Sequence variants of an antibody Fv against a methyltransferase DNA binding domain-containing protein

The target was the methylated-DNA-[protein]-cysteine S-methyltransferase DNA binding domain-containing protein from Actinomycetes.

Target sequence: MASNDDYAESVLSVVERIPPGRVMTYGAIAEYLGAGGPRQVGSVMSHYGGPVPWHRVVNASGRVVPGHEQEALRRLREEGTPLRGDRVNLREALWWPDESDR

Starting Fv, with heavy (HC) and light (LC) chains each numbered sequentially: VH: QVQLVQSGAEVKKPGASVKVSCKAFGYTFTKHAIHWVRQAPGQGLEWVGWINPPNGNTNYAQKFQGRVTMTRDTSISTAYMELSRLRSDDTAVYYCARSRPSHIALDIWGQGTMVTVSS VL: DIQMTQSPSSVSASVGDRVTIACRASESIDENLNWYQQRPGKAPQLLIYAADGLESGVPSRFSGSGSGTDFTLTINSLQPEDFATYYCQQHDDLPRTFGGGTKLEIK

A model of the two together, with the target as the first chain:
Amino acid sequence: MASNDDYAESVLSVVERIPPGRVMTYGAIAEYLGAGGPRQVGSVMSHYGGPVPWHRVVNASGRVVPGHEQEALRRLREEGTPLRGDRVNLREALWWPDESDR
Amino acid sequence: QVQLVQSGAEVKKPGASVKVSCKAFGYTFTKHAIHWVRQAPGQGLEWVGWINPPNGNTNYAQKFQGRVTMTRDTSISTAYMELSRLRSDDTAVYYCARSRPSHIALDIWGQGTMVTVSS
Amino acid sequence: DIQMTQSPSSVSASVGDRVTIACRASESIDENLNWYQQRPGKAPQLLIYAADGLESGVPSRFSGSGSGTDFTLTINSLQPEDFATYYCQQHDDLPRTFGGGTKLEIK
């Protein structure tokens, strides 16, 4: 539907809103937007995610972004994010945007 | 108790439209996407699309583009799927299902709505 | 579209048997795979999420494994209520796609 730039901006806009101590999965971001899937969200984060709280985006198993595990987990611990070992406890930490006024 | 309740069976002629409703109970409707999945008699499951209730965003499988419309009314916690220009091979049970965002899994399914398209 | 191929399409087994059902994706889907059970005349029910996560209330005799393209569902010590059709589903890319199903029948 939207251009690649529009999609990327939509993804980053959602990620910027994730509060400290909370996370979203790649798939949940896509479902919230109604566009793409974990693959497309992951691509956006890989290319454009530097200036947003990228550590708050995890996969469906609660694993942080590959290649940046130590830094991601450090930030999540500082924010009080519920963890079980090196994975986020999604049942406790998952955030879903409340957009009553779109 | 968490459940999705769908509208009753429909019999339609080719070329007509059908609108199936899916009412949510026991959870916050705007916190979960709603998917639609169909199953022709004796066949497997086929994904039709989804709708995100808080913003109304949708995504449809390519084969249904132009024929399916998914909507919702958040004031009554209800999702709808309308399929137009019906053909005999649209005969199927149509399910709505709630997506659980923590694991992106369809954890609650409606009972299904049989749509029969025959001349 | 990502094609999901299940095998076998059907299997006959006895109560107490161990059964393994395979699901192969046409391209890597990481662990973005769910398993559903559908009893005759009923809506599907979630069994396994994220390839190996056991849904709450699902008996521990069910387990899932795999990553990438090859996934399995294993049922240890079959019970009478396990005779059903099982579907895998990927959610890595759109459209979401299901496998063709595996029907588990009483021998």

All structures and binding effects described here were predicted by computation, not measured.

Mutant 1. The predicted effect of HC N55→S with HC I104→L on binding was detrimental. In the parent sequence, HC N55 (CDR-H2) hydrogen-bonded to the backbone of target Y32, and HC I104 (CDR-H3) rested against target G27, A28 and E31. The mutant could not be placed reliably on the target, and neither change could be blamed individually.

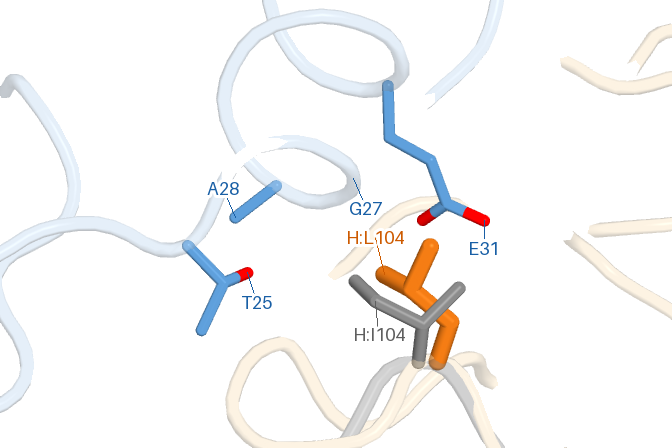
HC I104→L, with the old side chain in gray, the new one in orange, and target T25, G27, A28 and E31 in blue. Each close-up shows one of several predicted models, with close polar atoms joined by dashes; some don't hold up in repeat predictions, and the text doesn't count them.

Mutant 2. In this binder, LC E31→D did not appreciably alter predicted binding. The CDR-L1 glutamate had hydrogen-bonded to target N59 and S61 and formed a salt bridge with target R63. The shorter aspartate kept only the bond to S61, suggesting that the others contributed little.

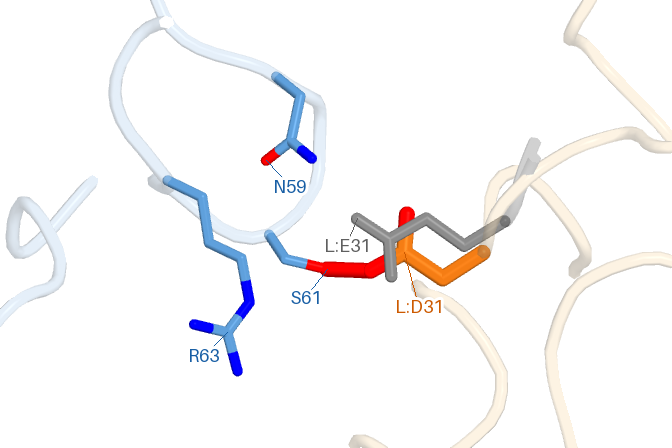
LC E31→D with target N59, S61 and R63.

Mutant 3. The change LC N32→A left the modelled hold on the target neither tighter nor looser. The CDR-L1 asparagine had only grazed target P38 and A60, and alanine still grazed A60. Elsewhere, HC H103 gained contact with target L90, while HC A33 lost contact with target E31 and LC D92 lost its backbone bond to target R39.

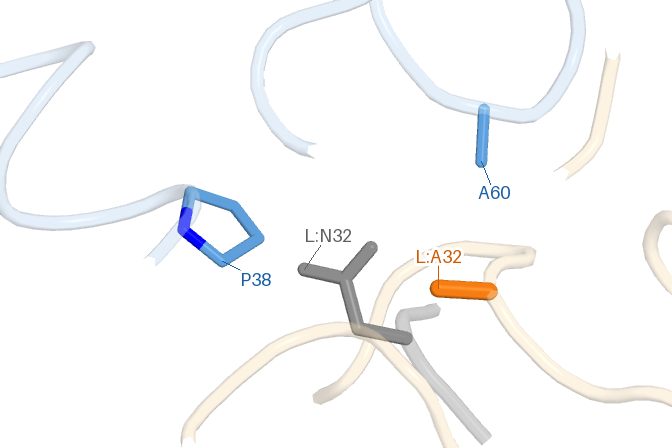
LC N32→A with target P38 and A60.

Mutant 4. Predicted affinity following HC S99→Q and LC R96→H turned out much lower. Both original residues engaged target E31, the CDR-H3 serine by a hydrogen bond and the CDR-L3 arginine by a salt bridge. A longer glutamine and a mostly uncharged histidine may have suited that carboxylate poorly, but no dependable model of the complex was obtained.

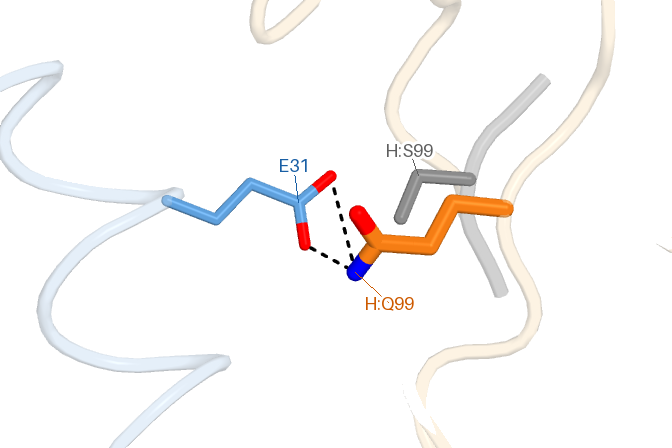
HC S99→Q with target E31.

Mutant 5. Variant LC S28→R showed essentially no change in computed affinity. This CDR-L1 position bonded to target R39 through its backbone, which arginine preserved. The bond from LC E31 to target S61 and the salt bridge from LC R96 to target E31 disappeared without evident cost.

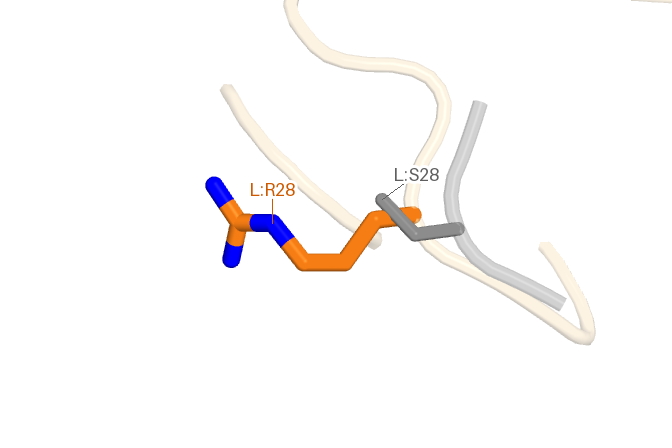
LC S28→R, with no target residue near enough to be drawn.

Mutant 6. The predicted effect of LC N32→D with LC L94→T was neutral. In CDR-L1, aspartate kept a glancing contact with target P38, though not A60. In CDR-L3, threonine lay against target G36 as leucine had, so that contact apparently did not require a large hydrophobic group. LC E31 again lost its bond to target S61.

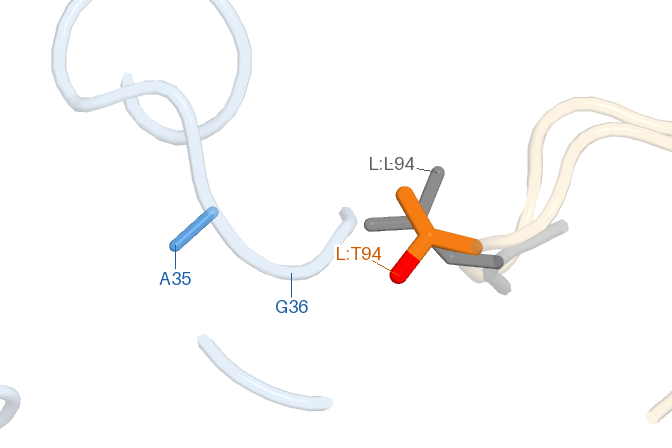
LC L94→T with target A35 and G36.

Mutant 7. In this binder, HC A33→K with HC N57→M reduced predicted binding. HC A33 (CDR-H1) had sat against target E31, while HC N57 (CDR-H2) contacted target L33 and hydrogen-bonded to its backbone. Lysine may have been too large despite its complementary charge, and methionine lacks the bonding amide, but the mutant's placement was too uncertain to confirm either explanation.

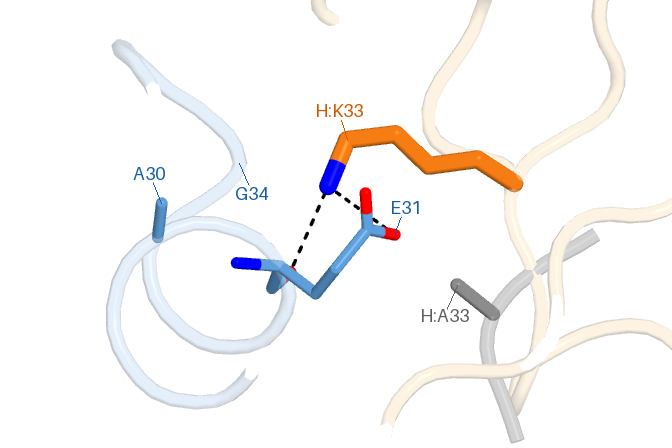
HC A33→K with target A30, E31 and G34.

Mutant 8. The change HC I104→S made the modelled hold on the target tighter. Isoleucine's packing against target G27, A28 and E31 gave way to a hydrogen bond from serine to that glutamate. HC P101 also reached target A28, and the HC S102 backbone bonded to target T25. A small polar residue plausibly let CDR-H3 settle better against this helix. This mutant became the parent sequence.

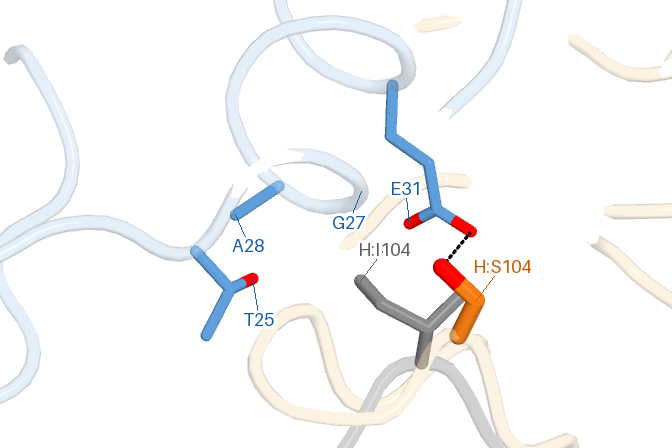
HC I104→S with target T25, G27, A28 and E31.

Mutant 9. Predicted affinity following HC R100→N and LC S28→G turned out much higher. Neither residue at HC 100 (CDR-H3) contacted the target consistently, and LC G28 retained the backbone bond to target R39. HC N59 gained a bond to the backbone of target G34, while HC P101 lost contact with target A28, and HC S102 with target T25 and L94. These shifts did not readily explain the gain. Relief of charge repulsion was possible, since HC R100 lay near target R91 in the starting model, but neither change was tested alone. Both were carried forward.

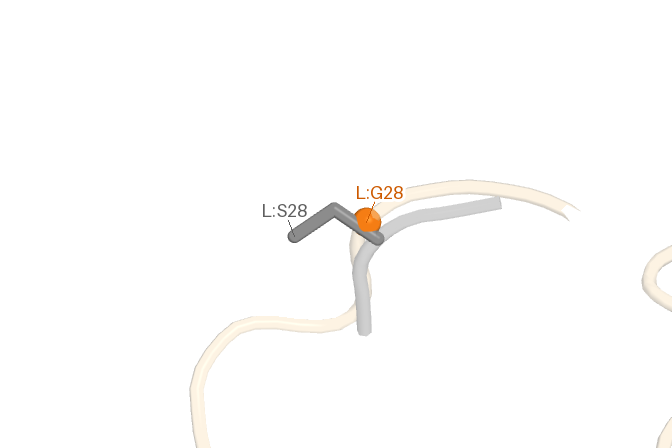
LC S28→G, with no target residue near enough to be drawn.

Mutant 10. Variant HC N52→T showed about the same computed affinity as the new parent sequence and was not retained. Both side chains at this CDR-H2 position lay against target Y32 and W96. The hydrogen bond moved from the backbone of target Y32 to that of target E31, apparently an even exchange.

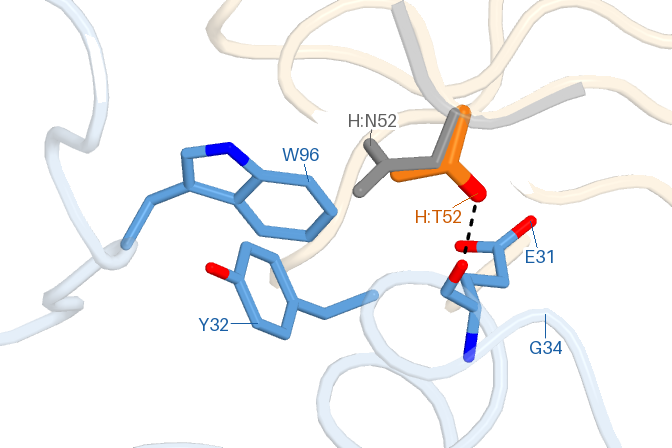
HC N52→T with target E31, Y32, G34 and W96.

Mutant 11. The predicted effect of HC P101→L was detrimental. The CDR-H3 proline had contacted target L94 and W96 and bonded through its backbone to target T25, whereas leucine kept only the W96 contact. HC N59 also lost its bond to target G34. New contacts from HC S102 to target T25 and L94, and from LC E31 to target R63, did not compensate. The rigid proline ring may have held the loop in a complementary shape.

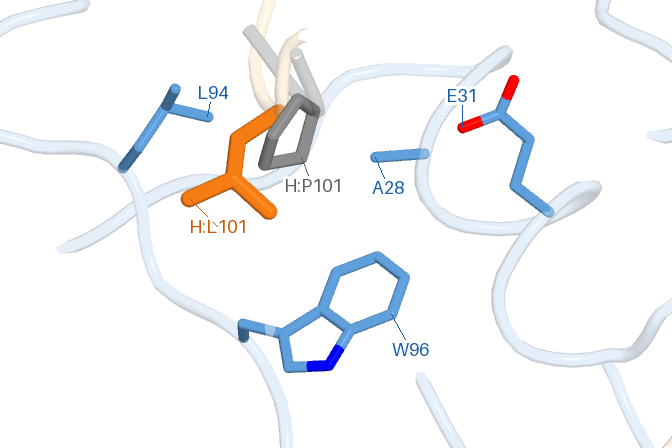
HC P101→L with target A28, E31, L94 and W96.

Mutant 12. In this binder, HC S104→V with LC E31→D greatly reduced predicted binding. HC S104 by now only skimmed target G27, A28 and E31, whereas valine pressed against G27 and E31. LC D31 retained the bonds to target N59 and S61. Because the LC change had been neutral in an earlier background, the bulkier, nonpolar valine was the likelier cause.

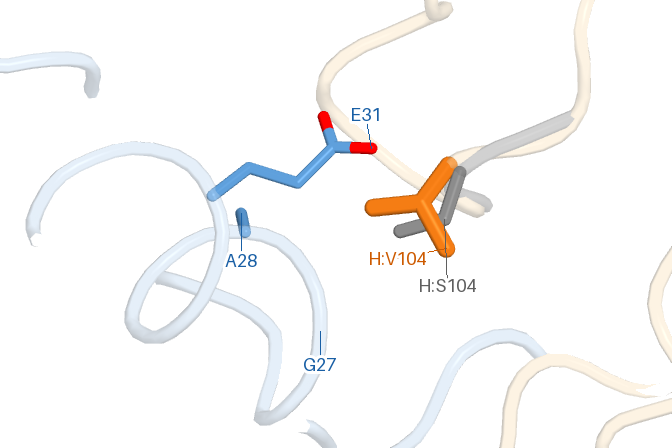
HC S104→V with target G27, A28 and E31.

Mutant 13. The changes HC W50→D and LC L94→H made the modelled hold on the target looser. The CDR-H2 tryptophan had covered target A30, E31 and G34, and aspartate replaced that surface with a negative charge near target E31. This probably outweighed the histidine's added hydrogen bond to the backbone of target G36, although the changes were not separated. LC E31 also lost its bond to target N59.

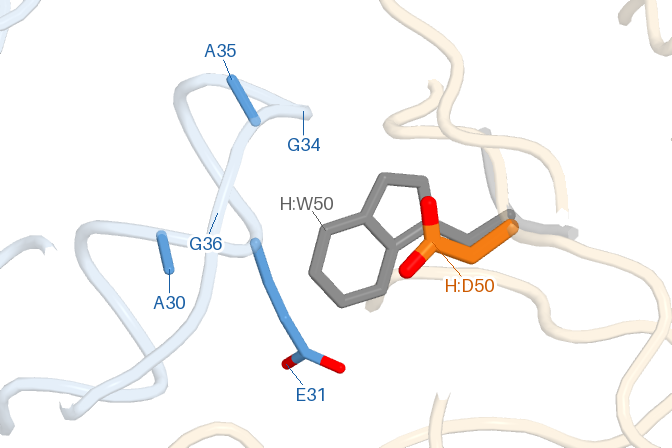
HC W50→D with target A30, E31, G34, A35 and G36.

Mutant 14. Predicted affinity following HC K31→I and LC E27→Y turned out lower. In CDR-H1, isoleucine contacted target W96 as lysine had. In CDR-L1, the glutamate's salt bridge to target R39 gave way to a faint contact from tyrosine, making the lost charge pair the more plausible cause. Elsewhere, HC N59 lost its bond to target G34, and LC E31 paired with target R63.

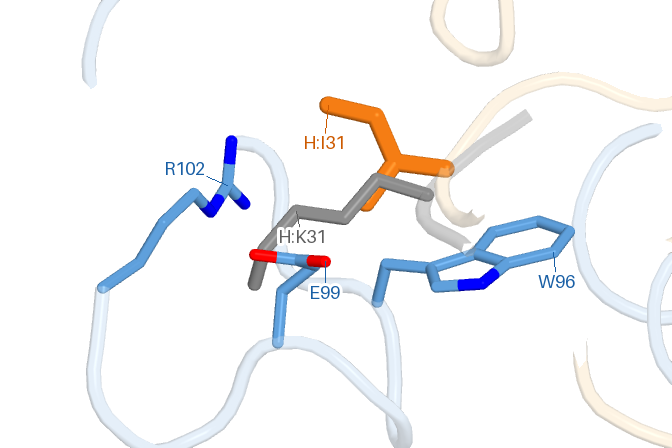
HC K31→I with target W96, E99 and R102.

Mutant 15. The variant combining HC N52→T and HC P54→I showed a gain in computed affinity. In CDR-H2, proline had only brushed target Y32 and W96, whereas isoleucine fitted against target Y32, D98 and E99. Threonine again shifted a hydrogen bond to the backbone of target E31. Since HC N52→T alone had been neutral, the gain probably came from isoleucine's broader packing, perhaps in concert with threonine. Both changes entered the parent sequence.

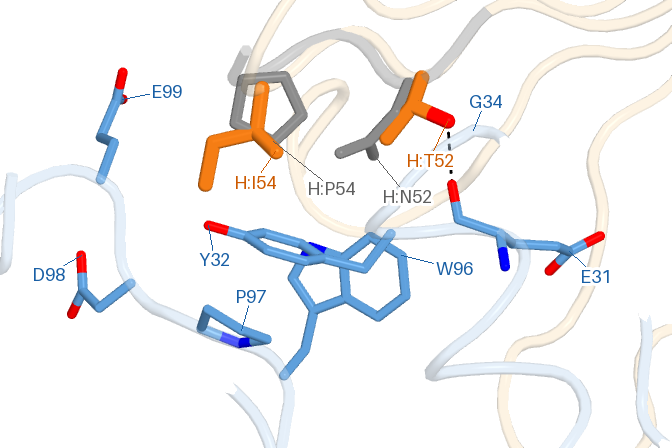
HC P54→I and HC N52→T with target E31, Y32, G34 and W96 to E99.

Mutant 16. The predicted effect of HC N55→E with HC S104→R was strongly detrimental. HC E55 traded the bond to the backbone of target Y32 for a salt bridge with target R102. Where serine had made only light contact, HC R104 bonded to the backbone of target G27 and formed a salt bridge with target E31. However, HC T30 lost its backbone bond to target W96, and HC T52 lost its contacts with target E31 and W96. The large arginine may have displaced the binder, though its effect was not isolated.

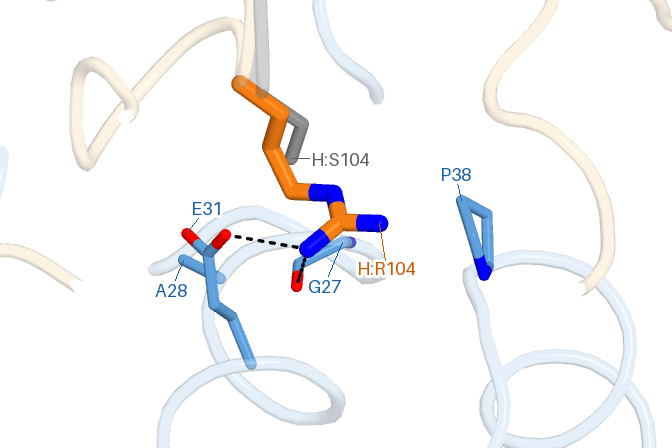
HC S104→R with target G27, A28, E31 and P38.

The best design was mutant 15, which carried HC N52→T, P54→I, R100→N and I104→S together with LC S28→G. Its interface was modelled with confidence, and it was predicted to bind far better than the starting Fv.

Final sequence: VH: QVQLVQSGAEVKKPGASVKVSCKAFGYTFTKHAIHWVRQAPGQGLEWVGWITPINGNTNYAQKFQGRVTMTRDTSISTAYMELSRLRSDDTAVYYCARSNPSHSALDIWGQGTMVTVSS VL: DIQMTQSPSSVSASVGDRVTIACRASEGIDENLNWYQQRPGKAPQLLIYAADGLESGVPSRFSGSGSGTDFTLTINSLQPEDFATYYCQQHDDLPRTFGGGTKLEIK

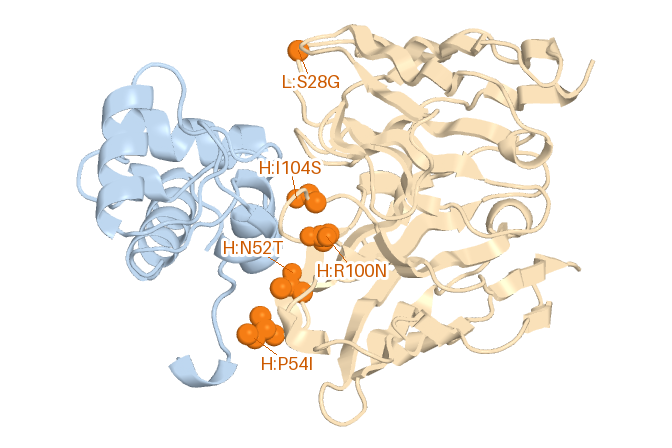
The final complex, with the target in pale blue, the binder in pale orange and side chains that differ from the start as orange spheres.

Overall, the predictions favored a close, uncrowded fit around target E31, with polar partners at HC H35, HC S99 and LC R96 and packing from the small HC A33 and aromatic HC W50. Serine was preferred at HC 104, where every design with a larger residue fared worse. Target Y32 to G34 offered backbone groups to asparagines at HC 55, 57 and 59. The surface around target Y32, L94 and W96 suited nonpolar packing from HC I54 and the rigid HC P101, and target R39 was met by acidic LC E27, D92 and D93. HC N100 and LC G28 were favored as a pair, while LC 31, 32 and 94 tolerated modest changes.

The predictions argued against bulk at HC 104 and leucine at HC 101. Less certainly, because the evidence came from paired changes, they also disfavored longer side chains at HC 33 or 99, an acid at HC 50 and loss of the acid at LC 27. Added salt bridges or hydrogen bonds did not by themselves improve predicted binding when the existing fit was disturbed.